Student: The target is a bacterial GAF domain-containing protein: MSFELQGSGTYEDVVLQAKALIEDEPELVPNMANLSALLNLTLKNINWVGFYTVQPDGNLLLGPFQGKPACIRIKAGRGVCGTALAEKKTLRVADVHAFPGHIACDSASRAEIVVPVMKDGKVYAVLDVDSPFEDRFTAEDEAFLTKIAALLAGKF

The starting binder is a nanobody: QVQLQESGGGLVQAGGSLRLSCAASGTDFTIISMGWYRQAPGKEREFVATIFSSGITFYADSVKGRFTISRDNAKNTVYLQMNSLKPEDTAVYYCAVLAYPKSDPGRVLAYWGQGTQVTVSS

The two are predicted to dock like this:
Amino acid sequence: MSFELQGSGTYEDVVLQAKALIEDEPELVPNMANLSALLNLTLKNINWVGFYTVQPDGNLLLGPFQGKPACIRIKAGRGVCGTALAEKKTLRVADVHAFPGHIACDSASRAEIVVPVMKDGKVYAVLDVDSPFEDRFTAEDEAFLTKIAALLAGKF
Amino acid sequence: QVQLQESGGGLVQAGGSLRLSCAASGTDFTIISMGWYRQAPGKEREFVATIFSSGITFYADSVKGRFTISRDNAKNTVYLQMNSLKPEDTAVYYCAVLAYPKSDPGRVLAYWGQGTQVTVSS
């Protein structure tokens, strides 16, 4: 896969690019790293995209990402990521500064979407995207990111 | 939109107890979680406890074993039973609700109450 072509086209095109990017690689870390990079090229007006993985204690640990350094550990139920994990639901937050329990790893972040990476009712990771613009993430963005998370879920 | 009304604050001696309540009203939304935050003078607002619609609860380490969060789904009301109160628990306590509009279930919004003062004297 050439990095020069990545992230162009419709969301449907990028889903096909993501599938091709990860289909022959069984290892989680390379797949999450490359998906983070692809999403960073695709999504406009974001400042962070990456994954947190669920640990044996039920909490989240920082995985591969693109953007500024981030919080390493997030307790289940805390922040947008911890809430998405606890509720097993995608959360699309218009303004993180108004979100109860928000963990401000980057003060420039305003909007956030977190999509659980789930298989058979169990969350293995969360896909997290931040934007410096309020209410940045739409239902169309959510549908796209859900498909990306589903591709990764197949590797667990 | 969601409107929140806190009650139950006041003045209590150290070692005493208080029960806070917060009623959520409004239509066309689904509540994900209800919780409590507090802010002491000169400090940032901090997490106290949260209860999710699933019944799962989370507590700040500083209140574990002393505070209990519960909810009454029929009244859309969350409660915080605060026992063994200490002077350092003195703060304005804010109710917080996460909810999404039924018309856009992915879009989560946060709603805050106006706060209720808790003062713990020595």

Where do they meet?

Tutor: All structures and outcomes here are computed predictions, not measurements. Numbering is sequential along each chain, not by an antibody scheme. The binder's CDR2 covers target Ala76, Gly77 and a helix bearing Thr83, Ala86 and Glu87. CDR3 pairs backbone to backbone with a target strand at Arg92. Target Pro100 sits among binder Tyr37, Ala96, Leu98, Ala110 and Trp112.

Student: With that as the parent sequence, what does F58H/A96R/R107T do?

Tutor: It ranks far lower, with no reliable pose. In the parent sequence, Phe58 rests on target Ala76, Gly77 and Ala86, Ala96 meets target Pro100, and Arg107 forms a salt bridge with target Asp135. Arginine may be too bulky beside the proline, but no swap is isolated.

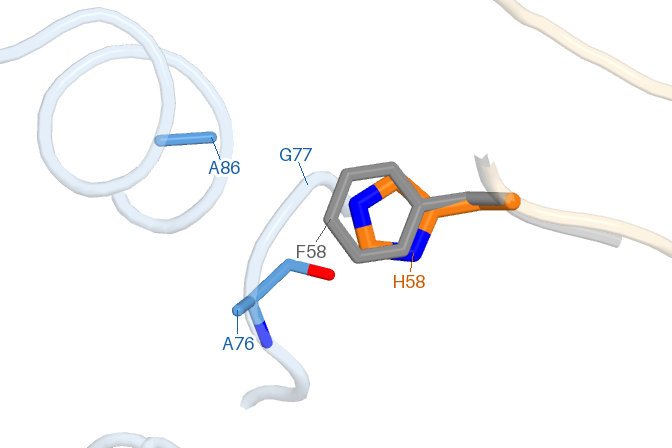
F58H is shown with target Ala76, Gly77 and Ala86, with the old side chain gray, the new one orange and target residues blue. The close-ups each come from a single predicted structure, whose polar contacts are dashed; a bond that most other predictions lack is treated as absent in the text.

Student: What about I32K/R107D/V108W?

Tutor: This design scores far below the parent sequence and cannot be placed with confidence. Binder Ile32 originally touches target Glu87, while Val108 lies against target Leu91 and pairs with the Arg92 backbone. Tryptophan might crowd that pairing, and binder Asp107 could repel target Asp135.

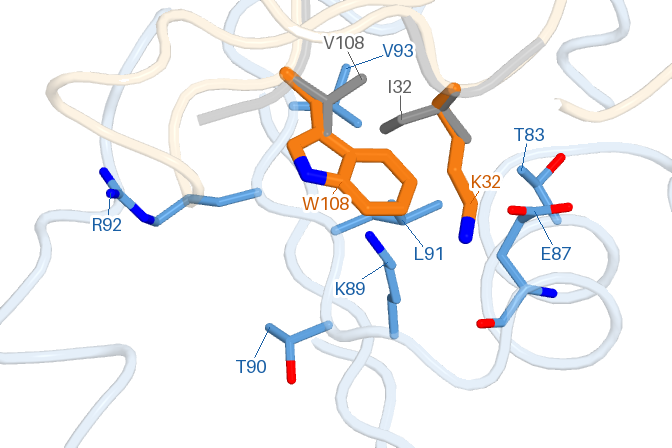
V108W and I32K are overlaid on the parent sequence's pose, near target Glu87, Leu91 and Arg92.

Student: And F52R/G106E?

Tutor: It is predicted to weaken binding greatly, and its pose is uncertain. Binder Phe52 normally spans target Gly77, Thr83, Ala86 and Glu87, and Gly106 hydrogen-bonds to the target Arg92 backbone. A flexible, charged arginine may be a poor substitute for that broad ring.

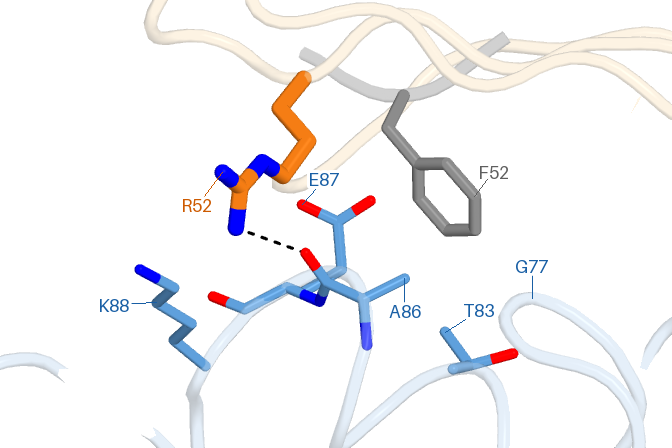
F52R appears beside target Gly77, Thr83, Ala86 and Glu87.

Student: How does R107G/L109W fare?

Tutor: It ranks lower. Binder Trp109 settles against target Ala94, which leucine only grazes. However, Gly107 gives up the salt bridge to target Asp135 and scarcely reaches Arg92, so the added packing may not repay the loss.

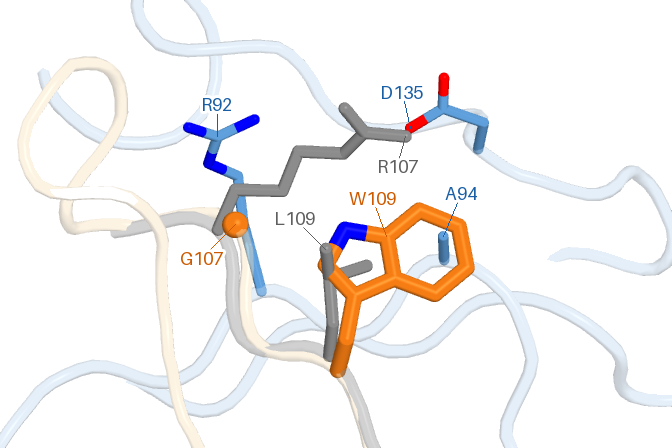
R107G/L109W is drawn with target Arg92, Ala94 and Asp135.

Student: What happens with A96L/L98M?

Tutor: It scores below the parent sequence. Binder Leu96 still meets target Pro100, but Met98 contacts only target Phe99, whereas Leu98 reaches both. Both swaps remain hydrophobic, which suggests that shape matters here.

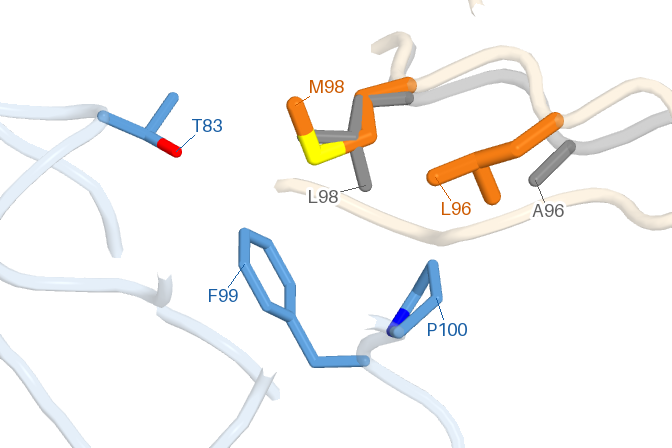
A96L/L98M is shown near target Thr83, Phe99 and Pro100.

Student: And L98V/A110G?

Tutor: That ranks far lower, without a dependable pose. Binder Leu98 and Ala110 both touch target Pro100, so trimming them may leave it poorly enclosed. Glycine could also loosen the backbone.

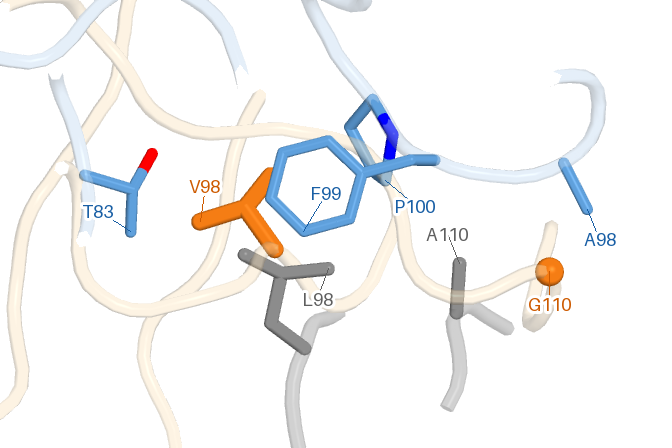
L98V/A110G is overlaid on the parent sequence's pose, beside target Ala98, Phe99 and Pro100.

Student: What does F58Y/Y100F/G106H do?

Tutor: It ranks higher and becomes the parent sequence. Binder His106 keeps glycine's backbone bond to target Arg92, while adding packing against Thr90 and Glu142 and a hydrogen bond to Glu142. Binder Phe100 lies against target Leu91, where tyrosine only brushes Lys89. Binder Tyr58 still covers target Ala76 and Gly77, and Ser53 gains a backbone hydrogen bond to target Glu87. The new polar and hydrophobic contacts plausibly help, though the swaps share the credit.

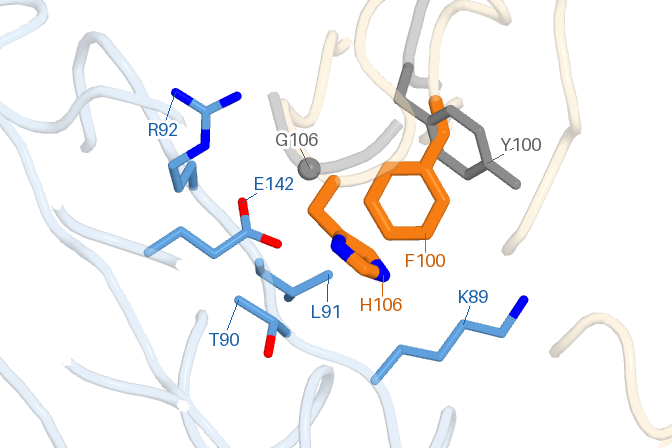
G106H and Y100F appear with target Lys89, Thr90, Leu91, Arg92 and Glu142.

Student: How about Y58D/D104Y?

Tutor: It scores far below the new parent sequence. Binder Asp58 trades ring packing on target Ala76 and Gly77 for a salt bridge with Arg78. Binder Tyr104 hardly contacts target Arg92, losing aspartate's salt bridge there. The new charge pair apparently cannot cover these losses.

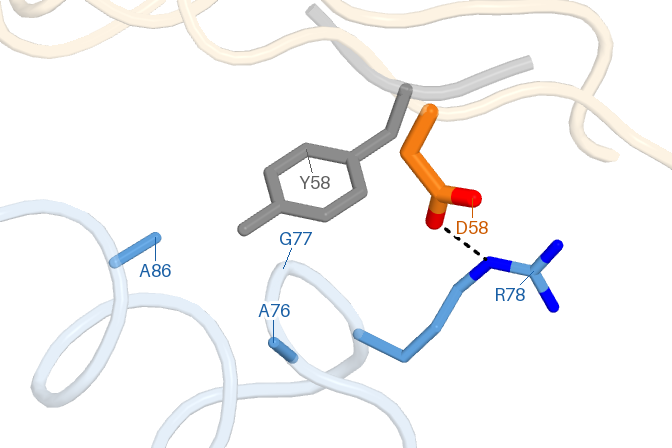
Y58D is drawn with target Ala76, Gly77, Arg78 and Ala86.

Student: And S103D/R107Y?

Tutor: This is predicted to strengthen binding, and both swaps carry forward. Binder Tyr107 exchanges the salt bridge to target Asp135 for packing against Arg92 and Ala94, and binder Val108 gains packing against that arginine too. A ring may suit this strand's surface. Binder position 103 has no stable target contact before or after, so contacts cannot explain any part it plays.

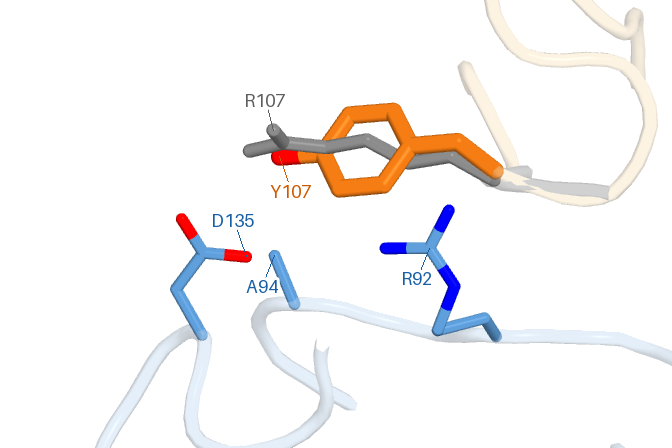
R107Y is shown beside target Arg92, Ala94 and Asp135.

Student: What comes of Y107W/A110Q?

Tutor: The design ranks far lower and has no trustworthy pose. Glutamine may be too long and polar for binder Ala110's place against target Pro100. Tryptophan might also fit target Arg92 and Ala94 less well than tyrosine.

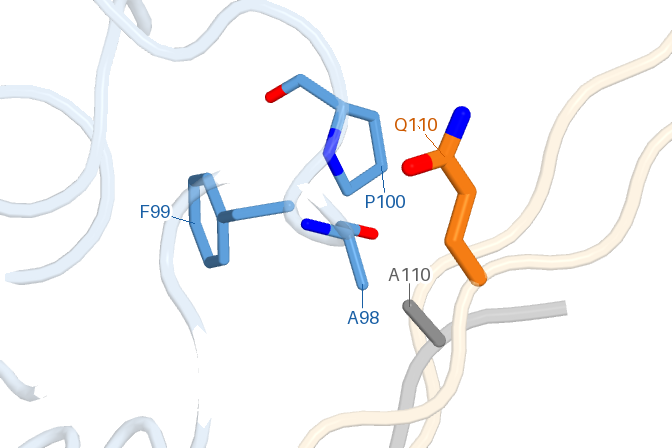
A110Q appears near target Ala98, Phe99 and Pro100.

Student: What about D104Q/Y107D/V108L?

Tutor: It scores far below the parent sequence, with its placement unresolved. The swaps remove the charge that pairs with target Arg92 and the ring that rests on it. They also enlarge binder Val108, which fits against target Leu91, Arg92, Val93 and Phe99. Any of these could disturb the strand pairing.

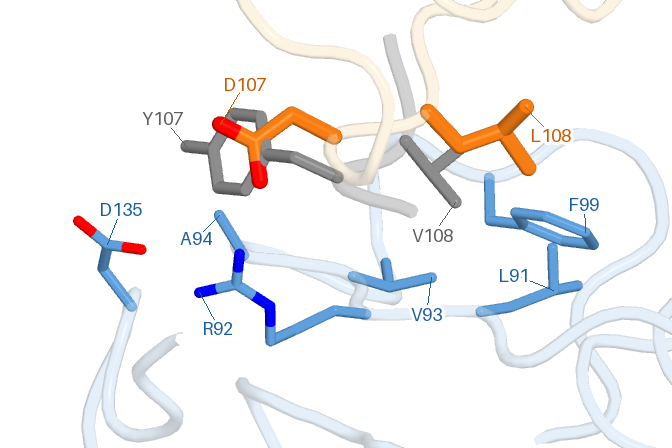
V108L and Y107D are drawn with target Leu91, Arg92, Val93, Ala94 and Phe99.

Student: How does I32N/A96I do?

Tutor: It ranks far lower. Binder Asn32 replaces packing against target Glu87 with a hydrogen bond, but Ser53 loses its bonds to that glutamate, and Val108 loses its packing against target Arg92. Binder Ile96 still touches target Pro100, while His106 gains contact with target Lys89 and Trp112 bonds to the target Ala98 backbone. Asparagine may compete with Ser53, or the larger Ile96 may shift the interface.

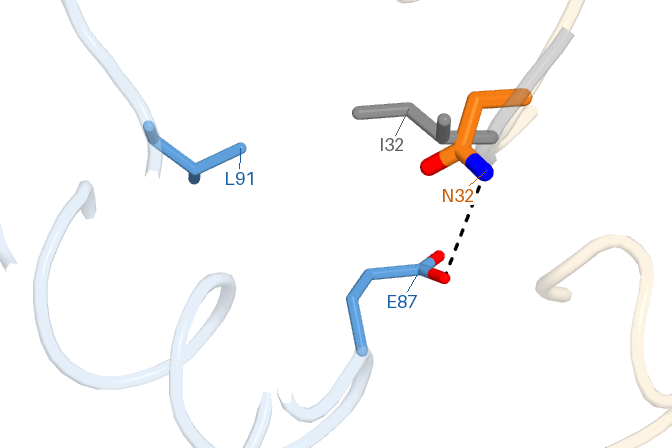
I32N is shown with target Glu87 and Leu91.

Student: And F52L/S53K/V108F?

Tutor: Binding is predicted to weaken sharply, and no convincing pose emerges. The binder gives up Phe52's ring against the target helix and the Ser53 hydroxyl that suits target Glu87. Phenylalanine may also overfill Val108's space beside the target strand.

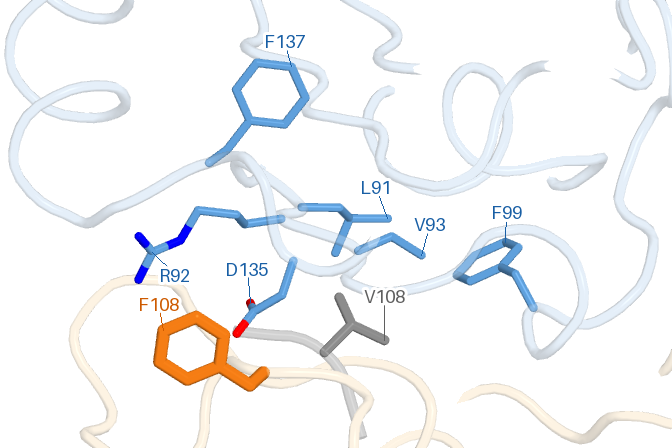
V108F appears among target Leu91, Arg92, Val93 and Phe99.

Student: What does F52Y/H106G give?

Tutor: It scores far below the parent sequence. Binder Tyr52 keeps the ring's contacts and adds hydrogen bonds to target Thr83 and the Gly77 backbone. Binder Gly106 keeps the strand pairing but loses target Thr90 and Glu142. Also gone are binder Tyr37's bond to the target Pro100 backbone, Ser53's backbone bond to target Glu87, and Asp61's salt bridge to target Lys75. Losing histidine may be costly, or the added hydroxyl may displace the binder.

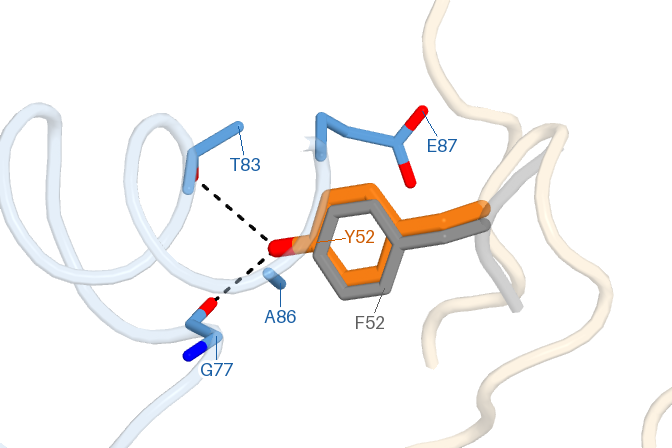
F52Y is drawn beside target Gly77, Thr83, Ala86 and Glu87.

Student: And T57A/L98I?

Tutor: It ranks higher and becomes the parent sequence. Binder Ile98 contacts target Phe99 and Pro100 just as leucine does, and position 57 has no lasting target contact either way. Binder Asp61 loses its salt bridge to target Lys75, and Tyr58 loses an apparently marginal contact with target Ala86. The contacts do not explain the gain, though isoleucine's branching might fit better.

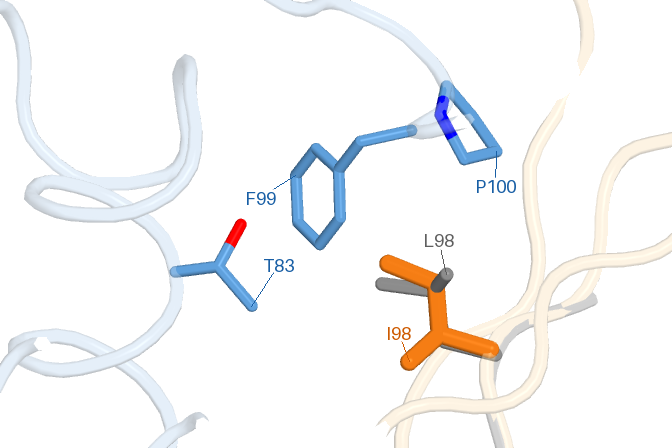
L98I is shown near target Thr83, Phe99 and Pro100.

Student: Which design is best overall?

Tutor: The one carrying T57A/F58Y/L98I/Y100F/S103D/G106H/R107Y, which ranks far higher than the start and has a confidently predicted interface: QVQLQESGGGLVQAGGSLRLSCAASGTDFTIISMGWYRQAPGKEREFVATIFSSGIAYYADSVKGRFTISRDNAKNTVYLQMNSLKPEDTAVYYCAVIAFPKDDPHYVLAYWGQGTQVTVSS

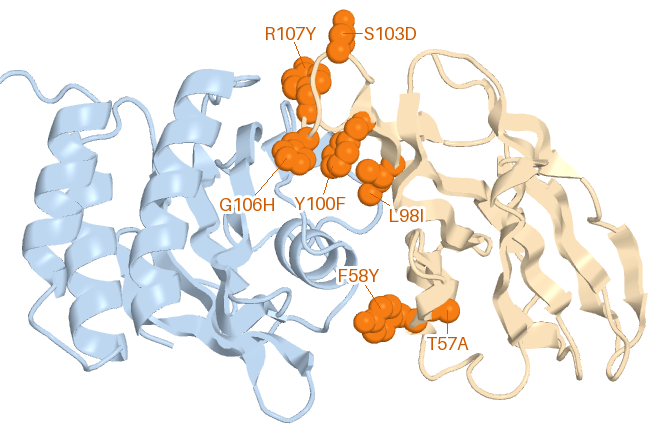
The whole final complex shows the target in pale blue, the binder in pale orange and the side chains that differ from the start as orange spheres.

Student: What does this target want from a binder?

Tutor: Since the swaps come in groups, preferences at single positions are inferences. Along the target's Arg92 strand, the predictions favor backbone pairing through binder positions 106 and 108, with histidine at 106 reaching target Glu142 and a compact valine at 108. Around these they favor an acidic Asp104 and aromatic Phe100 and Tyr107.

Around target Pro100, they favor small alanines at binder 96 and 110 and a branched, hydrophobic Ile98, framed by Tyr37 and Trp112. Toward the target helix and Gly77 loop, they favor binder Phe52 and a ring such as Tyr58, with hydrophobic Ile32 and hydrogen-bonding Ser53 beside target Glu87.

They disfavor designs that enlarge binder 96, 108 or 110, or put charges in place of the rings at 52, 58 or 107. An added hydrogen bond or salt bridge is no assurance of stronger predicted binding when existing contacts are lost along with it.